The target is a cyanobacterial ferric uptake regulator of the Fur family: MKEKLTRSQERVLHLLQHHDHAVSAQDIHSELRNSEKSVGLATVYRSLETLKLQGLIKALTLPNGETVYSVTRADRHHLNCLNCGKSLPIDSCPIHDLGNQLAKKHTFQIYYHTLEFFGLCSQCQQATD

The starting design is an 81-residue minibinder: GLEEQIAEVEAEIRRLEREYARLRREWDRVQREFDESGKETDYFDESLARLAKEINAVEQQIKRNKKKLIRLEILLAKANQ

Backbone model:
């Protein structure tokens, strides 16, 4: 369920929306400080976690252990070919609204869900008699 | 064999999901303490930074294992042809 964002959450999201690459929490913190009125690092982490749980941003842990964040529009679900292993992303989550409804109905905090489809891509269908 | 590897990956996913739940509870506790104190301190900065890293690392490990499971299931399906 998407709730109204706090001012800090809006500022963090806005900052990330204007980056074409993923940004660390420390860099986000530094950029926000440069724009007037300091926002504490704990508040940045809280904002990032809320935005991540709402599906508005994603986190990636780099090999050096650093975590970076970016806005995501990419669907996290895929069509997977059982023959060649091709994985095609789905543009939108087809069950996003369902998840929100279930969370509300059951008073349940959903952290994540998975949805994957398995079959044959067009190339592998053509190769099969 | 492949069935044994699938079972091992499934067990690792369950272990990681339990750790995820634990980290989430710890996050919620620290967040409540921060809200109640009303003051941003080094303790809260350091605690939430550490928990965020641990949560994101476990999420990434879950994703990796779920991808591995899909690959193993594909291989098993081919082996049963």
């Amino acid at each position: 369920m998407k709730e109204k964002l706090t001012r800090s959450q809006e500022r963090v999201l806005h900052l990330l929306q204007h980056h074409d690459h993923a940004v660390s929490a420390q860099d986000i913190h530094s950029e926000l400080r440069n724009s007037e009125k300091s926002v504490g690092l704990a508040t940045v982490y809280r904002s990032l976690e809320t935005l991540k749980l709402q599906g508005l941003i994603k986190a990636l842990t780099l090999p050096n252990g650093e975590t970076v964040y970016s806005v995501t529009r990419a669907d996290r679900h895929h069509l997977n070919c059982l023959n060649c292993g091709k994985s095609l992303p789905i543009d939108s989550c087809p069950i996003h609204d369902l998840g929100n409804q279930l969370a509300k109905k059951h008073t349940f905090q959903i952290y994540y869900h998975t949805l994957e489809f398995f079959g044959l891509c067009s190339q592998c269908q053509q190769a099969t008699d | 064999g492949l069935e044994e590897q699938i079972a091992e990956v499934e067990a690792e996913i369950r272990r990681l999901e339990r750790e995820y739940a634990r980290l989430r509870r710890e996050w919620d506790r620290v967040q409540r303490e921060f809200d109640e104190s009303g003051k941003e301190t080094d303790y809260f900065d350091e605690s939430l930074a550490r928990l965020a890293k641990e949560i994101n690392a476990v999420e990434q490990q879950i994703k990796r294992n779920k991808k591995k499971l899909i690959r193993l299931e594909i291989l098993l399906a081919k082996a049963n042809q």

The binder's two helices and their connecting loop lie against a mostly helical stretch of the target from G40 to L53. The site continues across strand residues such as T61 and Y69 and reaches a patch around F118. Computation, not experiment, supplies every structure here and every verdict on whether binding rises, falls or holds steady.

What happens if the binder changes from F to E at position 34?

Prediction: Binding is expected to weaken. In the starting design, F34 on the first helix rests against target A42 and R46. The variant cannot be placed reliably, so its contacts are unknown. Glutamate could in principle pair with arginine, but this spot seems to prefer a broad nonpolar ring. The start remains the current lead.

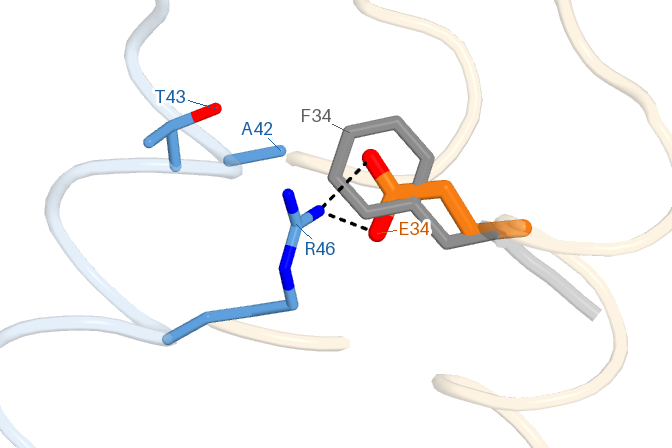
F to E at position 34, with the old side chain gray, the new one orange, and target A42, T43 and R46 blue. Here and below, any dashes link polar atoms that lie close in one sampled model; the text counts only contacts that most of the models share.

How does the binder fare with R to V at position 24 and L to F at position 48?

Prediction: It is a much poorer predicted binder. Binder R24 forms a salt bridge with target E49, and L48 fits against target A42 and R46. No dependable pose emerges for the variant. Valine cannot keep the bridge and phenylalanine may crowd its neighbors, but the two effects cannot be separated.

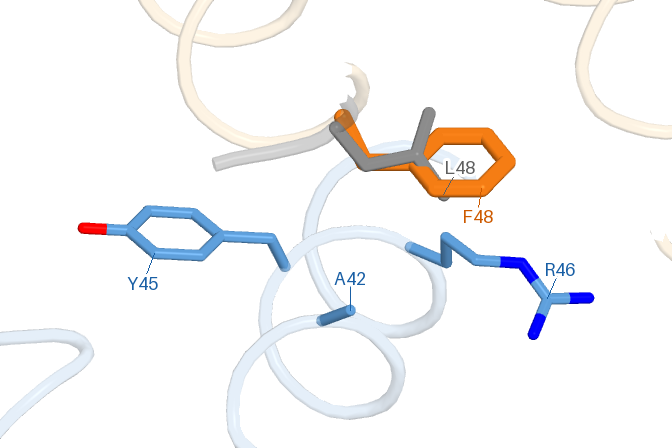
L to F at position 48, beside target A42, Y45 and R46.

What about reversing a charge, with E to R at position 59?

Prediction: This is expected to hurt badly. On the second helix, E59 sits near the target's like-charged E49 but forms a salt bridge with its K52. Arginine would plausibly turn that bridge into repulsion, though the variant's placement is uncertain.

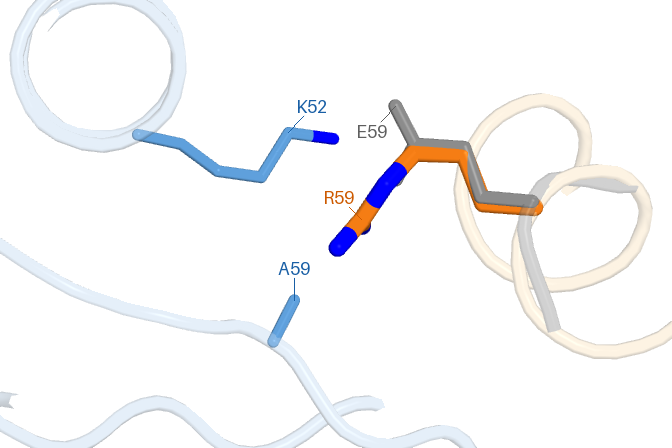
E to R at position 59, laid onto the earlier design's pose, with target K52 and A59.

Does A to Q at position 52 make a difference?

Prediction: The substitution is predicted to weaken binding. The methyl group of binder A52 lies against target Y45. A longer, polar glutamine may not fit there, although there is no trustworthy pose to confirm it.

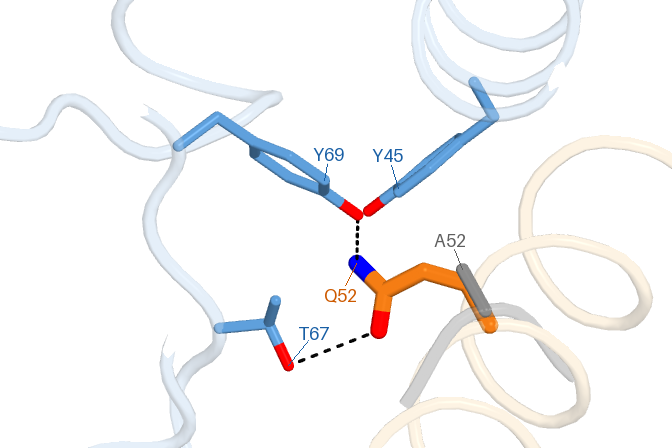
A to Q at position 52, near target Y45, T67 and Y69.

What follows from I to Y at position 55 together with I to F at position 70?

Prediction: Expected binding is about the same. Binder I55 only grazes target E49 and K52, whereas Y55 hydrogen-bonds to E49. Binder F70 keeps the contact with target F118 and adds E116. However, binder N56 loses its hydrogen bonds to target K52 and Y69 and its contact with A59, so gains and losses may cancel. Neither substitution is kept.

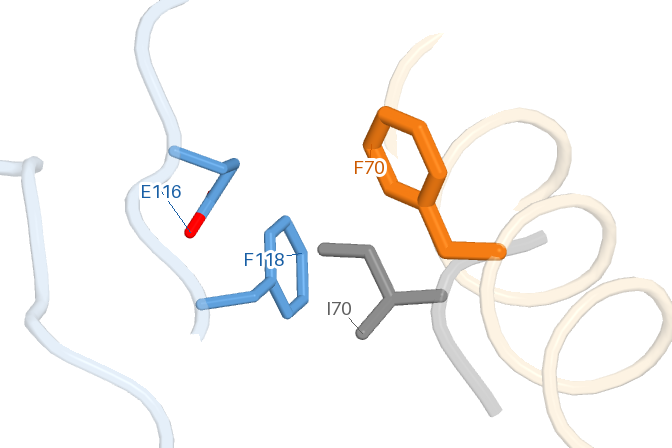
I to F at position 70, with target E116 and F118.

How do E to I at position 40 and K to Y at position 78 play out?

Prediction: Together they are predicted to weaken binding sharply. From the binder's loop, E40 hydrogen-bonds to the backbone of target L41, A42 and T43, and to the T43 side chain. A carboxylate suits the exposed amide groups at the start of a helix, and isoleucine cannot do that job. This is a likely cause, but binder K78 also bonds to the backbone of target N83, and the variant's pose is unresolved.

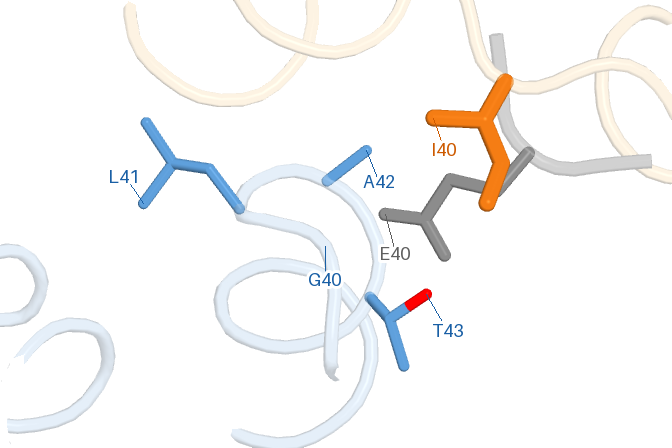
E to I at position 40, beside target G40, L41, A42 and T43.

What does R to Y at position 71 do?

Prediction: It is predicted to strengthen binding. Binder R71 has no lasting contact with the target, while Y71 settles against target L82, N83 and L120. Binder K67 also gains a contact with L82. An aromatic ring probably suits these leucines better than a flexible, charged chain. This variant becomes the current lead.

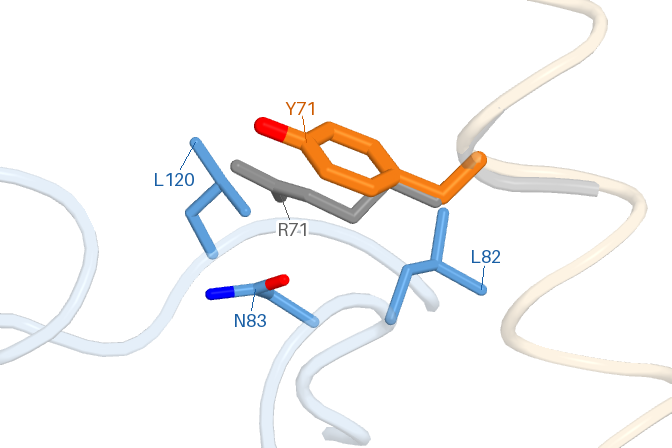
R to Y at position 71, with the old binder laid onto the new pose, near target L82, N83 and L120.

And A to G at position 49?

Prediction: The variant is a better predicted binder. Binder A49 presses on target Y45, which glycine only brushes, and the backbone of binder A57 gains a hydrogen bond to target T61. Glycine usually destabilizes a helix, but removing the methyl group may let this one seat more favorably. G49 joins Y71 in the current lead.

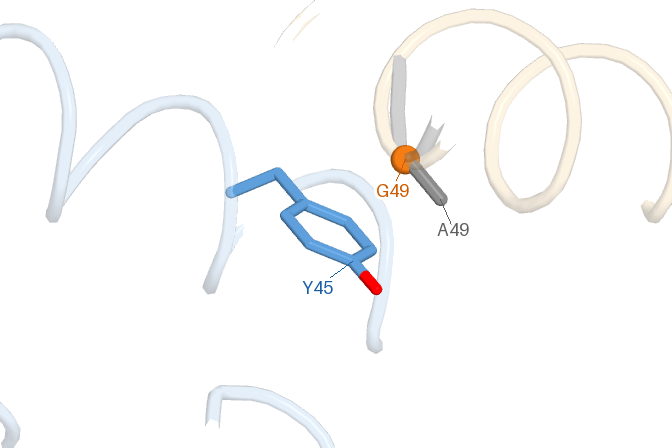
A to G at position 49, next to target Y45.

What comes of pairing Q to S at position 31 with K to M at position 68?

Prediction: The pair is expected to help. Binder Q31 hardly meets target R46, whereas S31 lies against it and hydrogen-bonds to it through its own backbone. Binder M68 gives up lysine's hydrogen bond to target N83, and binder R64 and Y71 lose touch with target C84 and N83, respectively. The closer fit at R46 may outweigh these losses, though neither substitution is tested alone. Both are carried forward.

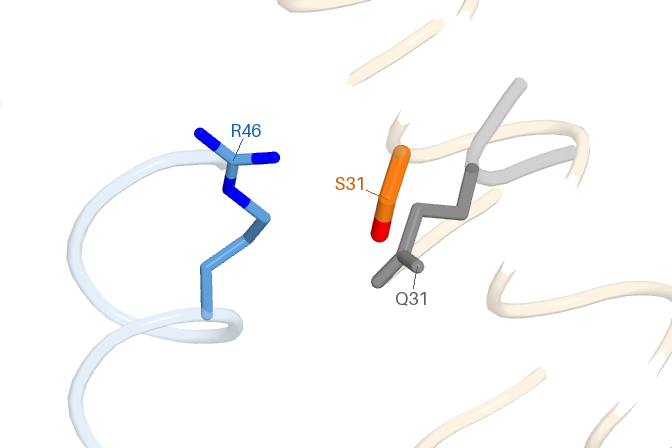
Q to S at position 31, with target R46.

How does the current lead respond to D to F at position 45 and I to M at position 70?

Prediction: Binding is expected to weaken. Binder D45 touches target L41 and hydrogen-bonds to the backbone of A42, and F45 keeps only the L41 contact. Binder M70 reaches target F118, which I70 no longer steadily touches in the current lead. Losing an acidic group near the start of the target helix may be the cost, but methionine could also contribute.

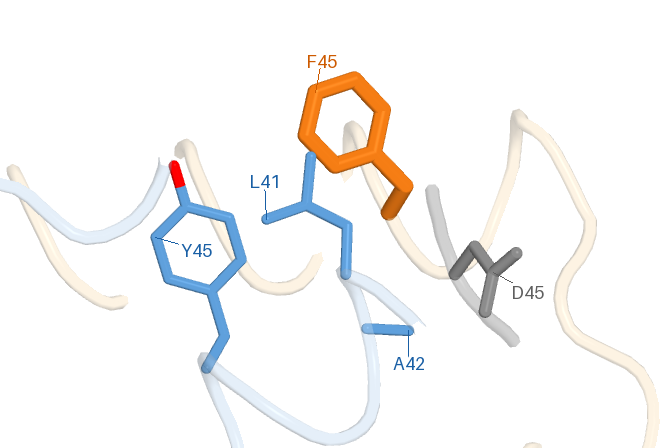
D to F at position 45, near target L41, A42 and Y45.

What is the effect of L to R at position 48?

Prediction: This is a far poorer predicted binder. Leucine offers a compact nonpolar surface to target A42 and R46. Arginine would bring extra length and a positive charge next to R46, a plausible conflict, though the variant finds no convincing placement.

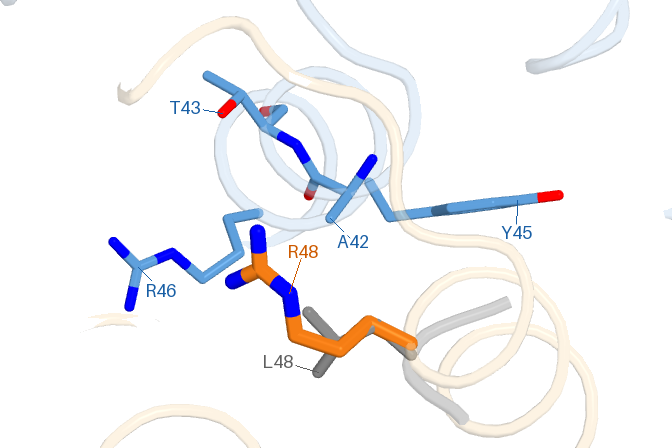
L to R at position 48, laid onto the earlier design's pose, with target A42, T43, Y45 and R46.

What if the substitution is S to E at position 31?

Prediction: Binding is expected to hold steady. Binder E31 stays against target R46, exchanging the backbone hydrogen bond for a salt bridge, and binder E40 gains a bond to the backbone of target L41. The charge pair may only repay what it replaces. The current lead keeps serine.

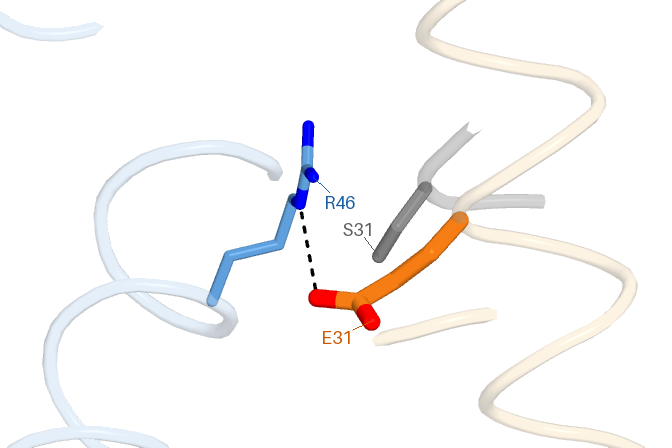
S to E at position 31, facing target R46.

Where do S to W at position 31 and A to H at position 57 leave the design?

Prediction: They are expected to hurt greatly. Binder W31 still touches target R46 but lacks the backbone hydrogen bond, and H57 loses the bond to target T61. Binder F34 loses its contact with R46, D35 its salt bridge to R46, and E40 its bond to the target T43 backbone. Gains elsewhere, including binder L48 against target Y45, do not compensate. Tryptophan's bulk may disrupt the cluster around R46, although histidine may share the blame.

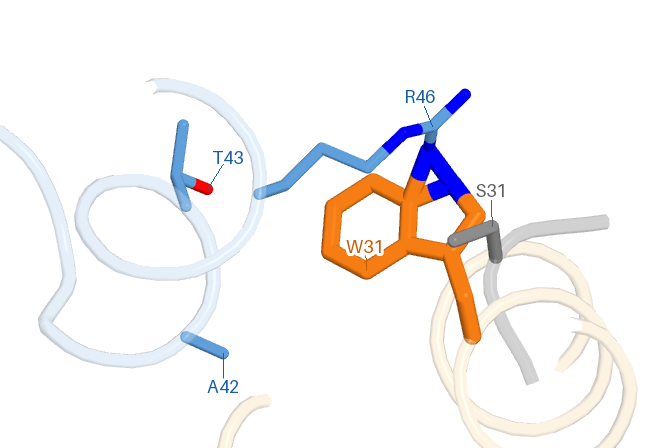
S to W at position 31, beside target A42, T43 and R46.

Does D to E at position 45 matter?

Prediction: Predicted binding is essentially unchanged, and aspartate stays. Binder E45 touches target L41 and A42 without the hydrogen bond to the A42 backbone. That bond therefore looks dispensable. If phenylalanine caused the earlier setback here, lost charge or added bulk is the likelier reason.

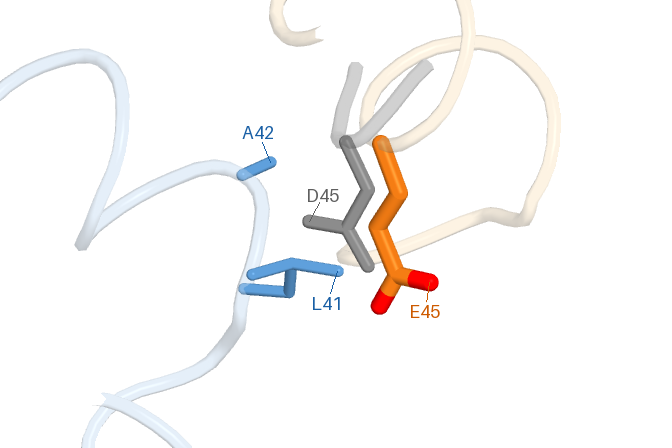
D to E at position 45, with target L41 and A42.

How about Y to E at position 20 combined with S to N at position 31?

Prediction: The variant is a comparable predicted binder. At this stage, neither residue at position 20 holds a steady target contact. Binder N31 touches and hydrogen-bonds to target R46, apparently standing in for serine. Binder E40 adds a bond to the target L41 backbone and Y71 regains target N83, without net benefit. The current lead stands.

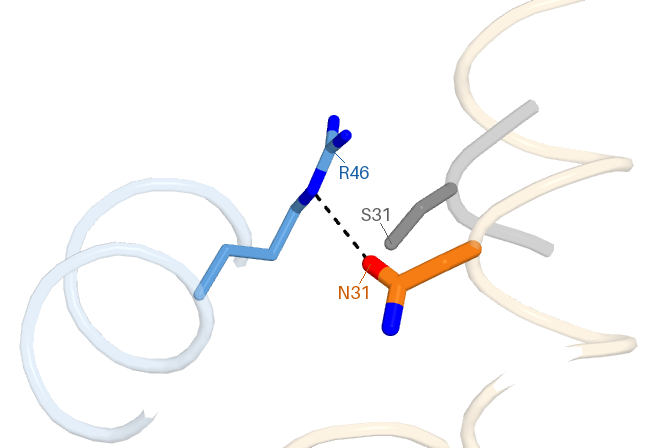
S to N at position 31, next to target R46.

What results from D to F at position 28 and K to T at position 63?

Prediction: They are expected neither to help nor to hurt. Neither position engages the target consistently, before or after, which probably explains the tolerance. Binder Y71 picks up a hydrogen bond to target N83, but the pair is not retained.

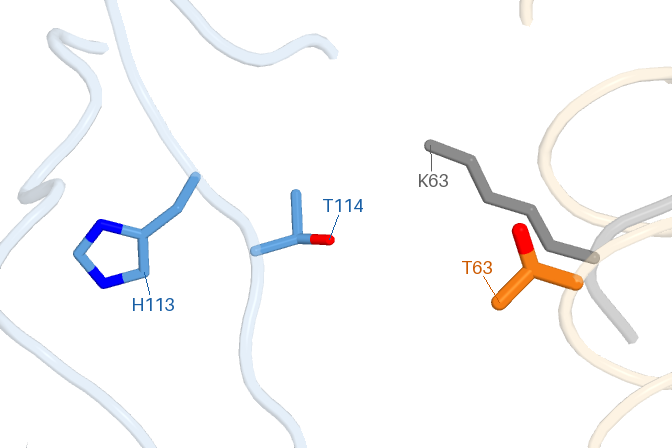
K to T at position 63, with target H113 and T114.

What changes with K to Y at position 67?

Prediction: Modelled binding stays about level. In the current lead, K67 rests on target F118. Tyrosine preserves that contact and hydrogen-bonds to target E116, while binder S31 loses its backbone bond to target R46. The trade may be even, and lysine remains.

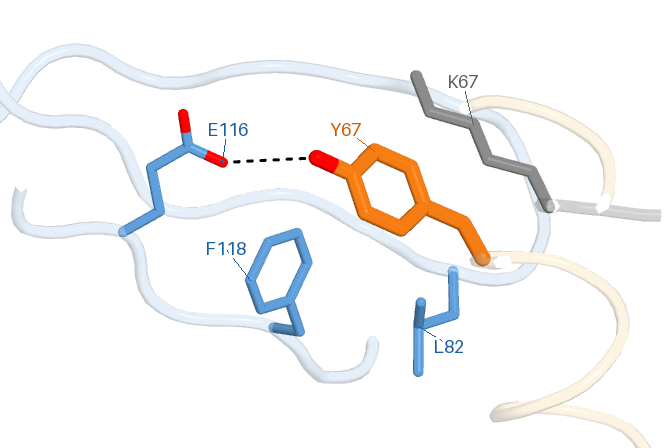
K to Y at position 67, near target L82, E116 and F118.

How does I to F at position 62 compare?

Prediction: Binding is predicted to be preserved. Neither side chain makes a persistent contact with the target, so the larger ring seems to add nothing to the interface. It is not adopted.

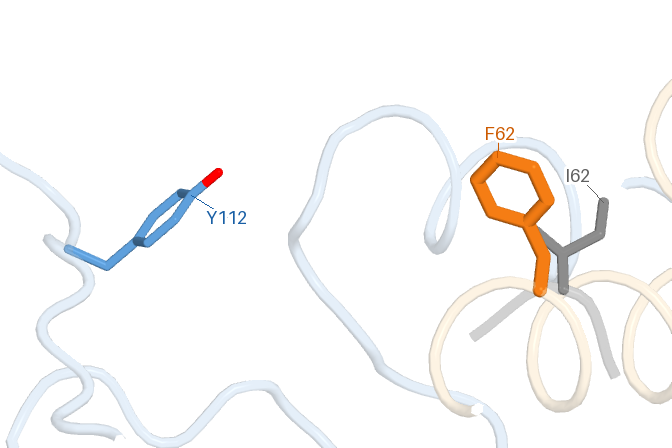
I to F at position 62, with target Y112.

The best design overall carries Q to S at position 31, A to G at position 49, K to M at position 68 and R to Y at position 71. It is a far better predicted binder than the start, and its interface is modelled with confidence.

Its sequence is: GLEEQIAEVEAEIRRLEREYARLRREWDRVSREFDESGKETDYFDESLGRLAKEINAVEQQIKRNKKMLIYLEILLAKANQ

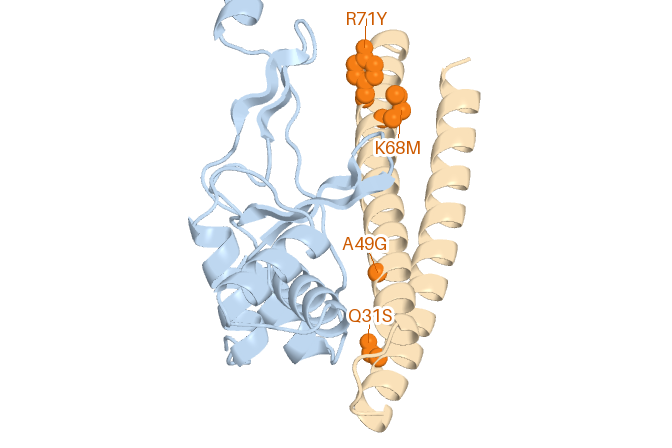
The whole final complex, with the target pale blue, the binder pale orange and the side chains that differ from the start as orange spheres.

The predictions favor a binder that fits closely around target A42, Y45 and R46. On the binder, that means aromatic W27 and F34, a compact nonpolar L48, and acidic D35 to pair with R46. Position 31 accepts serine, asparagine or glutamate. Acidic residues at binder positions 40 and 45 suit the start of the target helix, while the positions facing target Y45 do best small, with glycine at 49 and alanine at 52.

Farther along, the favored design keeps salt bridges from binder R24 to target E49 and from binder E59 to target K52. Binder N56 hydrogen-bonds to target K52 and Y69, binder Q60 and the A57 backbone bond to target T61, and a tyrosine at position 71 covers target L82.

The predictions argue against glutamate at 34, arginine at 48 or 59, and glutamine at 52. Paired substitutions also suggest caution with nonpolar residues at 24, 40 or 45 and bulky rings at 31, 48 or 57. An added hydrogen bond or salt bridge often brings no predicted gain, so each is best weighed against the contacts it displaces.